# Fitting a minibinder to a hemerythrin-like protein

The surface this binder covers is a mostly helical patch on a hemerythrin-like domain-containing protein from Pseudomonadota, where prolines and aliphatic side chains lie alongside polar and charged groups.

The target sequence, which may be one domain of the protein: MTTIAEFMANDHQACDAKFADAEAAALTDDWSQAEPAFNAFRDGMARHFRMEEDVLFPALKSSGGPAGPVHVMLMEHAQIKELVKQMGAAVERKDAQEYGGLSETLLMVMQQHNHKEENILYPITDQILAAQRETLLGQMQAV

The starting minibinder, 66 residues long: RDEAYREAVEEMKKFVALVRKAHGDDGSLSPERRAILIEFLREMFDLEDPDGDDDEFEEALRIVFQ

Folding the sequences together gives this model.
Amino acid sequence: MTTIAEFMANDHQACDAKFADAEAAALTDDWSQAEPAFNAFRDGMARHFRMEEDVLFPALKSSGGPAGPVHVMLMEHAQIKELVKQMGAAVERKDAQEYGGLSETLLMVMQQHNHKEENILYPITDQILAAQRETLLGQMQAV
Amino acid sequence: RDEAYREAVEEMKKFVALVRKAHGDDGSLSPERRAILIEFLREMFDLEDPDGDDDEFEEALRIVFQ
Repeated sequence: MTTIAEFMANDHQACDAKFADAEAAALTDDWSQAEPAFNAFRDGMARHFRMEEDVLFPALKSSGGPAGPVHVMLMEHAQIKELVKQMGAAVERKDAQEYGGLSETLLMVMQQHNHKEENILYPITDQILAAQRETLLGQMQAV
Repeated sequence: RDEAYREAVEEMKKFVALVRKAHGDDGSLSPERRAILIEFLREMFDLEDPDGDDDEFEEALRIVFQ
């Protein structure tokens, strides 16, 4: 039985791999590789956030879960989305220095964000939403 | 201490209790998980004192983790 924490942490790792691929290509000014790698990262992050925003966090709220942590995560989603938008602009300009600076900031923000989810919030979701786990996993896989 | 401060401390206690319950039988927190939780609490709660330092937050932490 896959837990919510395991499923979501695995998706974090998939997004981390896409982030690393895009950064590696941008670092060498290989924009023919960097652009599709960045697009894959952006699209993977957007999908990850839809799993949370459209499925997981609403289910947690409906089941009486803690509202404060969800609010912090949603604020951080907005921060991350803005950084990703700025990185997309850097890709369009083929500006490796701008991309590099933004990616350093994003890495730090993402690591702190993901650590809070993996160590604190996701285990709470498994505890509170145990009866709904298989349904929620299916819904998140379909986003 | 005003009502907002007391409410924040009670919410911190509830969240910490929920975290302990989710992480095992004895409710112990590794130093790493405790540090992540404290940072999470800092972001969840906006506790101010007259000089704008973290003094109220640090006092709340002592109460919550004593």

One stretch of the target supplies Pro66, Gly68, Pro69, Val72, Met73 and Glu76, and another supplies Lys116, Asn119, Ile120, Pro123 and Ile124. The binder lays its first two helices across them. Below, residues numbered 64 or higher are the target's, and the rest are the binder's. All structures and outcomes here come from computation, with nothing measured in the laboratory. Each variant is compared with the parent sequence, meaning the best design up to that point.

1. Under V19S, R33K and M44A, predicted affinity holds steady. Ser19 only grazes Ile120, and Lys33 leaves that residue for Asn119. In the second helix, Ala44 still meets Gly68 and Pro69 but lacks methionine's reach to Val72. The binder's Phe45 picks up Pro69, perhaps compensating. The parent sequence is unchanged.

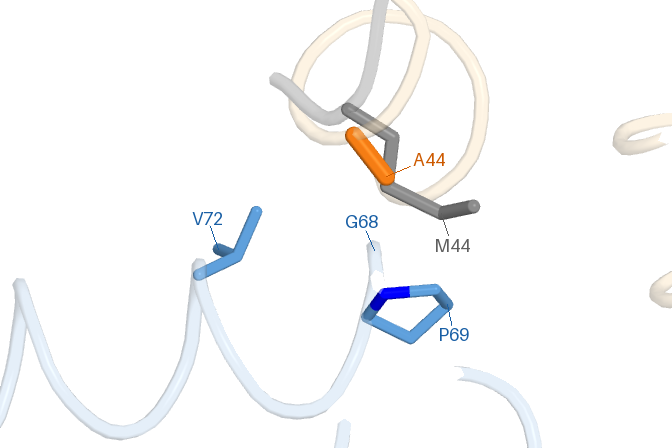
M44A, with the old side chain in gray, the new one in orange, and target residues Gly68, Pro69 and Val72 in blue. Each close-up shows one of several predicted models, with close polar atoms joined by dashes; the text goes by what most predictions agree on, which may be fewer bonds.

2. Upon H23L and E43V, the complex is predicted to form more readily. Leu23 trades histidine's hydrogen bond to the Asn119 backbone for nonpolar contact with Ile120, while keeping Pro123. Val43 stays against Val72, giving up a salt bridge to Lys116 but removing a negative charge beside Glu76. Either replacement could account for the gain, and both enter the parent sequence.

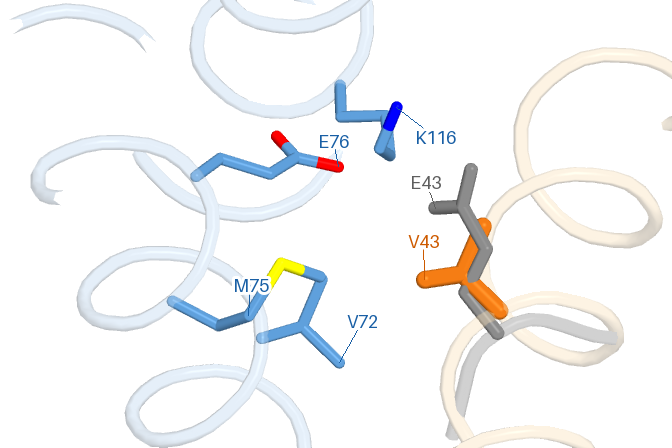
E43V beside target residues Val72, Met75, Glu76 and Lys116.

3. With R33N and F40R, the modelled binder appears to bind far less tightly, and it cannot be placed reliably. In the parent sequence, Arg33 hydrogen-bonds to the Asn119 backbone, while Phe40 sits among Pro69, Val72, Met73, Lys116 and Ile120. Burying a charge in that largely nonpolar spot is a likely problem, though the replacement at 33 may contribute. Both are dropped.

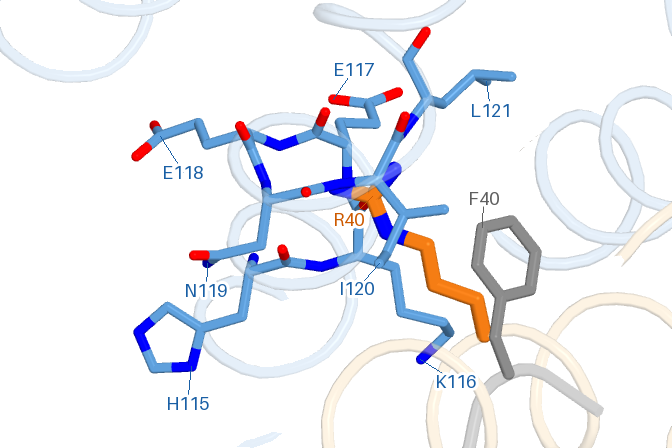
F40R laid onto the earlier design's pose, with target residues His115 through Leu121.

4. Under L18A, K21R, S28E and L47R, predicted affinity goes up. The smaller Ala18 keeps Pro66 and adds Ile124, possibly letting the first helix settle closer. Arg47 rests against His71, whereas leucine touched Val72 and Met75. Arg21 only brushes Gln127, as lysine did, and loop residue 28 has no lasting contact. All four are carried forward.

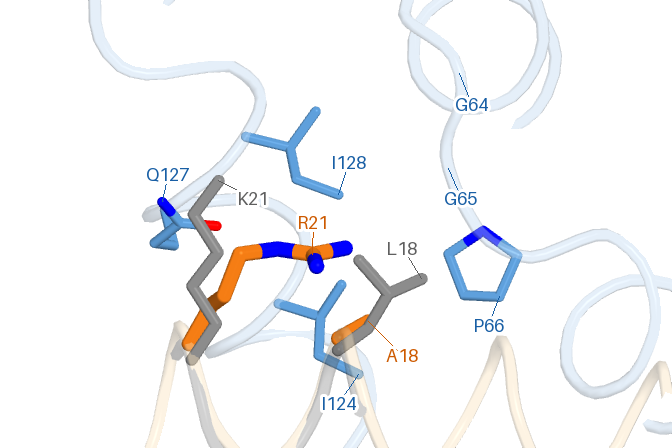
L18A and K21R near target residues Pro66, Ile124, Gln127 and Ile128.

5. Upon F15K and F40Y, the complex is expected to form much less readily. Phe15, in the first helix, spans Pro66, Pro69, Ile120 and Ile124, but lysine holds none of them and the binder shifts. Tyr40 retains most of the old ring's partners, losing Lys116. This suggests position 15 as the larger problem, and neither replacement is kept.

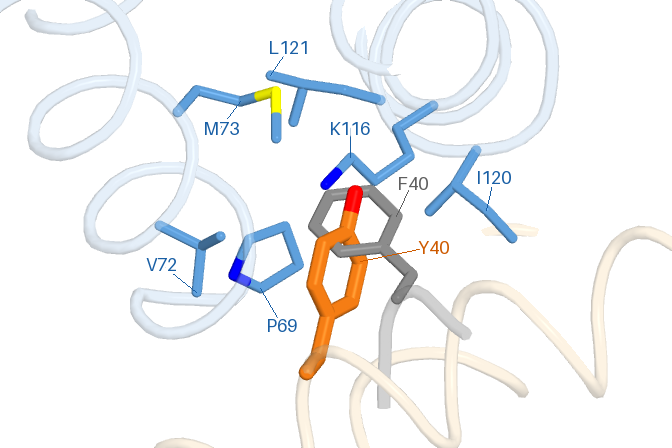
F40Y among target residues Pro69, Val72, Met73, Lys116 and Ile120.

6. With F15W and F40M, the binder is predicted to hold the target far less tightly. Trp15 lies over Gly68, Pro69 and Val72, abandoning Pro66, Ile120 and Ile124, while Met40 loses Met73. The larger indole seems unable to bridge the two stretches of target as phenylalanine does. The parent sequence stands.

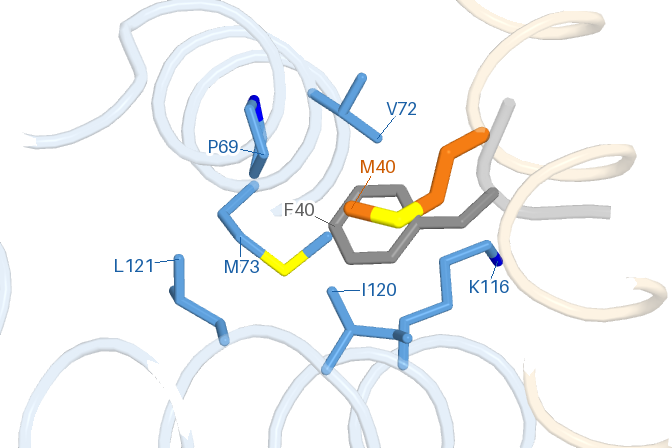
F40M among target residues Pro69, Val72, Met73, Lys116 and Ile120.

7. Under E39D, F40M and E48Q, computed affinity stays about level. Met40 loses Val72 and Met73, Asp39 gains a salt bridge to Lys116, and residue 48 stays off the interface. Methionine is therefore tolerated in this company, which points toward Trp15 in the previous variant, although the salt bridge may mask a cost. Nothing is adopted.

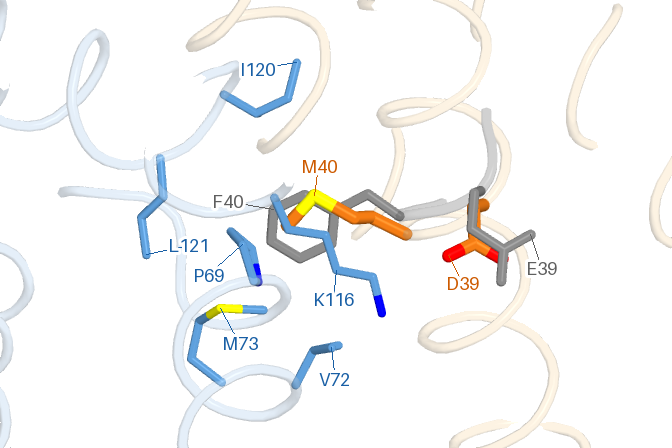
F40M and E39D with target residues Pro69, Val72, Met73, Lys116 and Ile120.

8. Upon F15I, A22H and V43T, the modelled complex forms far less readily. Ile15 reaches only Gly68 and Pro69, releasing Pro66, Ile120 and Ile124. His22 adds Ile128 and a backbone hydrogen bond to Gln127, and Thr43 hydrogen-bonds to Glu76. These polar gains may be too small to repay the lost nonpolar contact, and the variant is set aside.

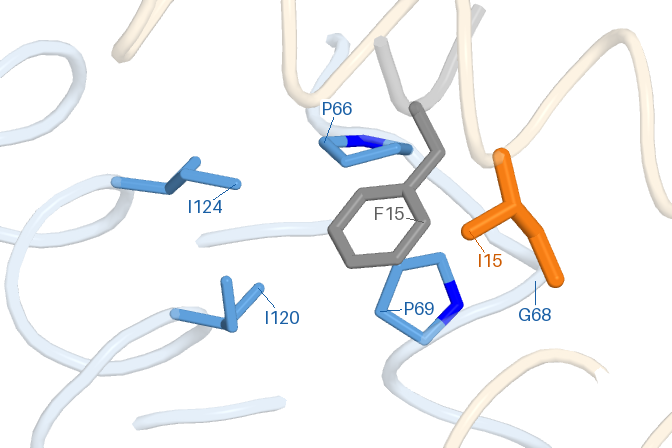
F15I with target residues Pro66, Gly68, Pro69, Ile120 and Ile124.

9. With K14W and R47I, predicted binding is much weaker. Trp14 covers Gly65 and Pro66, where lysine hardly reached, and Ile47 exchanges His71 for Val72 and Met75. Ala18 loses Ile124, but the contacts do not readily explain so large a drop. Both replacements are discarded.

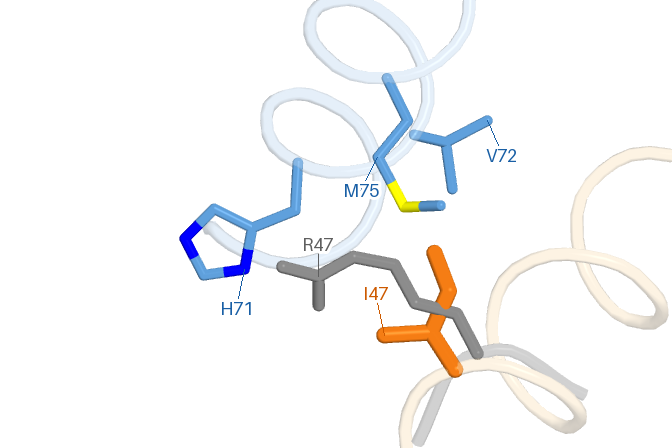
R47I beside target residues His71, Val72 and Met75.

10. Under D26I, E48Q and E56D, predicted affinity rises. These positions lie in a loop, the second helix and the third helix, respectively, and none touches the target consistently before or after. Direct contacts offer no explanation, though reduced negative charge or an effect on the binder's fold might. All three join the parent sequence.

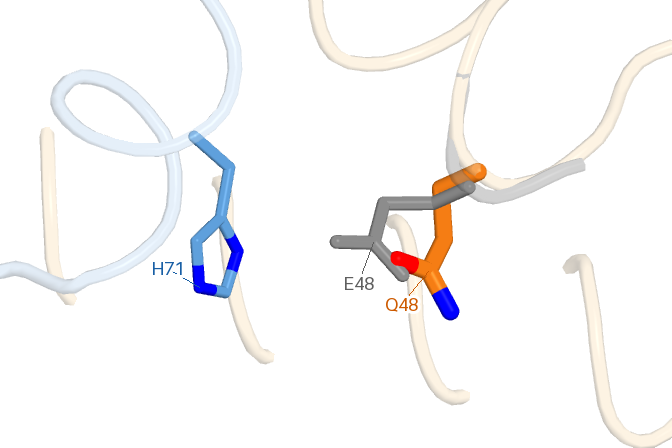
E48Q shown with the target's His71.

11. Upon A18S, R21K and M44E, the complex is predicted to form far less readily. Met44 covers Gly68, Pro69 and Val72, whereas glutamate merely skims Gly68, plausibly because a carboxylate prefers water to this nonpolar surface. Ser18 loses Pro66, Lys21 remains marginal, and the binder's Glu11 loses its hydrogen bond to the Gly68 backbone. None is retained.

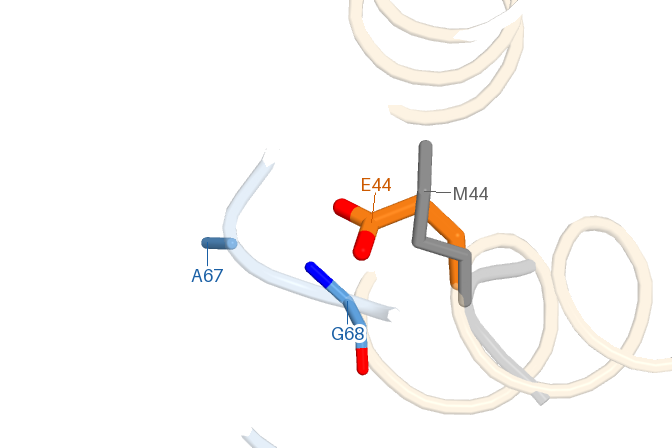
M44E near target residues Ala67 and Gly68, with the old binder laid onto the new pose.

12. With F40L, V43E and R47L, the modelled binder appears to bind about as tightly. Leu40 gives up Pro69 and Met73, and Leu47 adds Val72 to His71. Glu43 restores both the Lys116 salt bridge and the like charge near Glu76, so a glutamate there is tolerable in this combination. The parent sequence remains.

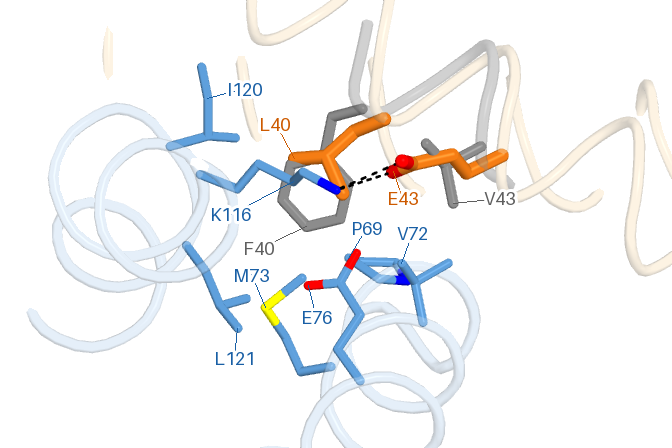
F40L and V43E with target residues Pro69, Val72, Met73, Glu76 and Lys116.

13. Under F15Y, F40W, V43Y and R47V, predicted affinity goes down. Tyr15 keeps phenylalanine's partners, Trp40 adds Leu121, Tyr43 adds Met75 and Glu76, and Val47 moves from His71 to Met75. Meanwhile Glu11 loses its bond to Gly68 and Met44 loses Val72, so the larger rings may disturb the surrounding fit. The variant is dropped.

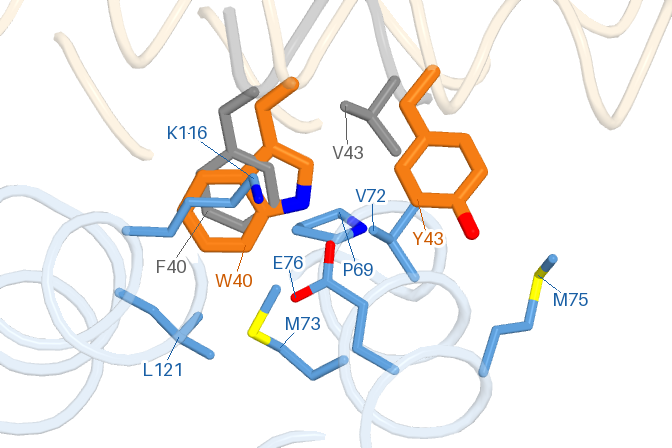
F40W and V43Y among target residues Val72, Met73, Met75, Glu76 and Leu121.

14. Upon K14P and L23I, the complex is expected to form about as readily. Ile23 meets Ile120 and Pro123 just as its isomer leucine does. Pro14 stays at the fringe near Pro66, with no evident penalty despite proline's tendency to disrupt helices, while Glu11 switches its hydrogen bond to His71. Neither replacement goes forward.

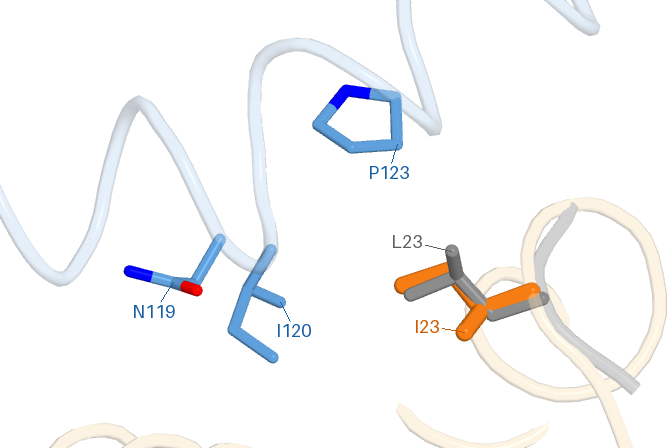
L23I beside target residues Asn119, Ile120 and Pro123.

15. With A18E, A22E, F40K and M44Q, computed binding is far weaker, and no dependable arrangement of the complex emerges. The alanines facing Ile124 become acids, Phe40 becomes a cation, and Met44 turns polar. Stripping water from all these groups is probably too costly, though no single replacement can be blamed. The parent sequence is kept.

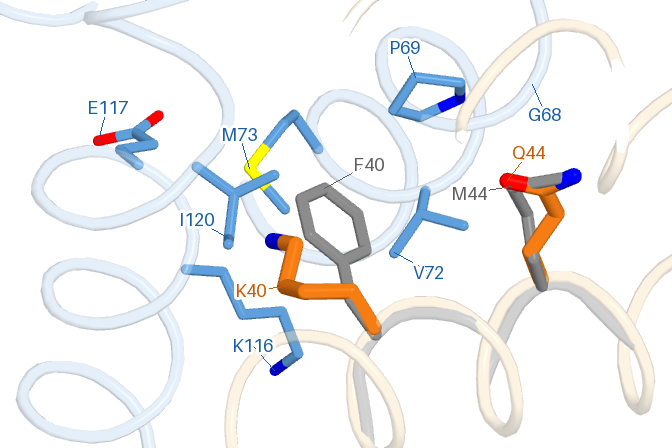
F40K and M44Q laid onto the earlier design's pose, near target residues Gly68, Pro69, Val72, Met73 and Ile120.

16. Under R21K and V43L, predicted affinity is essentially unchanged. Leu43 keeps Val72 and extends to Lys116, Arg47 gains a hydrogen bond to His71, and residue 21 still only brushes Gln127. Both replacements preserve the side chain's character, which may be why they matter little. Neither is adopted.

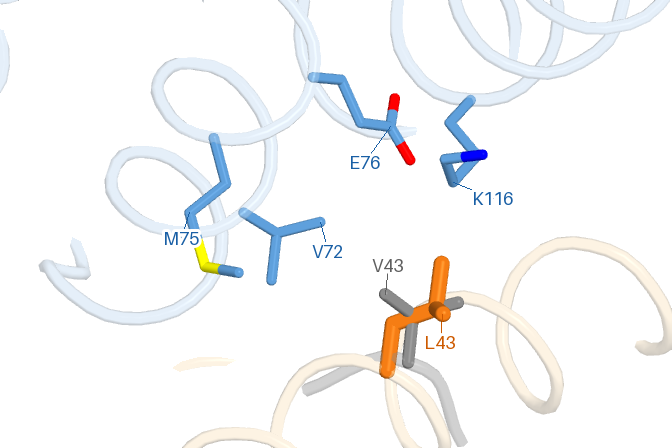
V43L beside target residues Val72, Met75, Glu76 and Lys116.

17. Upon K14F, F15I, L37Y and R47Y, the modelled complex forms much less readily. Ile15 retains only Pro69, while Phe14 takes over Pro66 and Ile124. Tyr37 adds Lys116 and a hydrogen bond to His115, and Tyr47 stays at His71. The binder shifts and Ala22 loses Ile124 and Gln127, suggesting a poorly seated first helix. The variant is discarded.

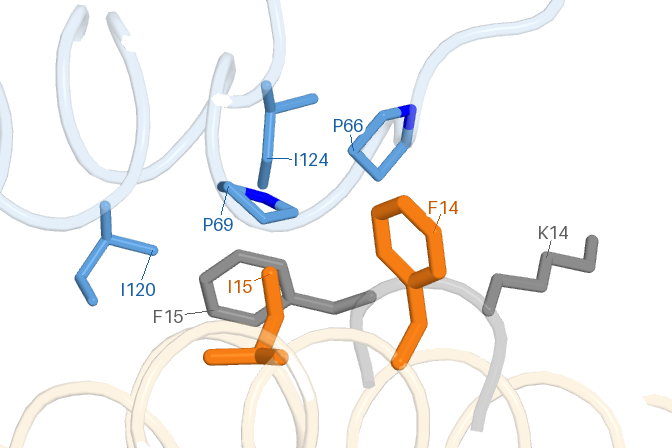
F15I and K14F with target residues Pro66, Pro69, Ile120 and Ile124.

18. With F15Y, A18M, R33K and F40L, the binder is predicted to bind far less tightly. Tyr15 preserves the old contacts, but Met18 swaps Ile124 for Gly65, Lys33 lacks the hydrogen bond to Asn119, and Leu40 holds only Lys116 and Ile120. Since variant 12 tolerates Leu40, the other replacements or their combination probably matter. None is carried forward.

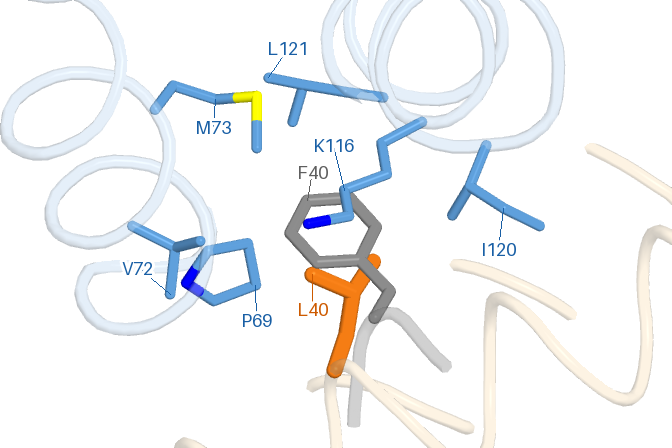
F40L among target residues Pro69, Val72, Met73, Lys116 and Ile120.

19. Under F15V, I36V and E39D, predicted affinity holds steady. Val15 keeps Pro66 and Pro69 but loses Ile120 and Ile124, while Val36 preserves contact with His115, Lys116 and Asn119. Asp39 again forms a salt bridge to Lys116, where glutamate simply leaned, and this may offset the missing ring. The parent sequence stays.

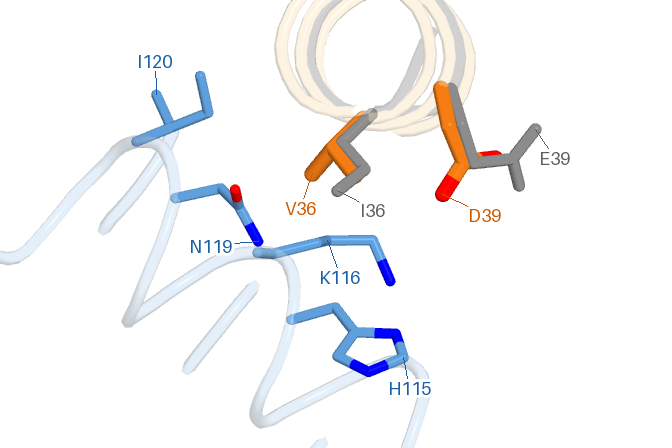
I36V and E39D with target residues His115, Lys116, Asn119 and Ile120.

The best design overall is variant 10, which carries L18A, K21R, H23L, D26I, S28E, E43V, L47R, E48Q and E56D. It is predicted to bind far better than the starting design, with a confidently modelled interface.

Its sequence: RDEAYREAVEEMKKFVAAVRRALGDIGELSPERRAILIEFLRVMFDRQDPDGDDDDFEEALRIVFQ

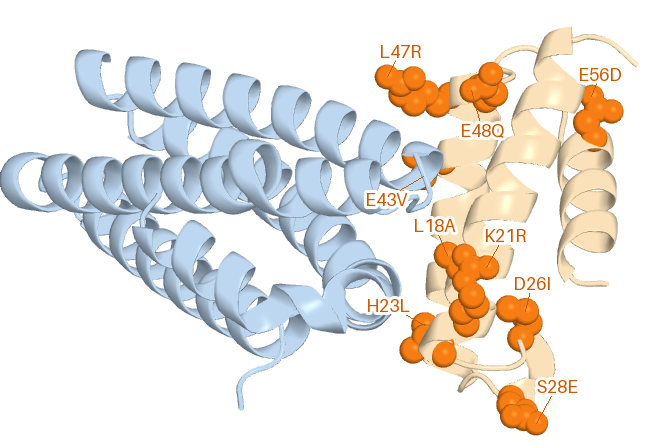
The final complex, with the target in pale blue, the binder in pale orange, and side chains that differ from the start as orange spheres.

For this target, the predictions favor a nonpolar core built from the binder's Phe15, Phe40 and Met44. Phe15 links the target's Pro66 and Pro69 to Ile120 and Ile124, Phe40 fills the space from Val72 and Met73 to Ile120, and Met44 covers Gly68 and Pro69. Valine at 15, methionine or leucine at 40, and alanine at 44 are tolerated in particular combinations, without improving them.

Around that core, the favored design has small alanines at 18 and 22 and aliphatic side chains at 23, 36, 37 and 43. Its charged residues sit at the rim, where Glu11 and Arg33 hydrogen-bond to the target's backbone, an acid at 39 meets Lys116, and Arg47 lies against His71. Because the replacements come in groups, these preferences are inferences. The predictions argue most clearly against putting charge at 15, 40 or 44, and against enlarging the central rings simply to touch more of the target.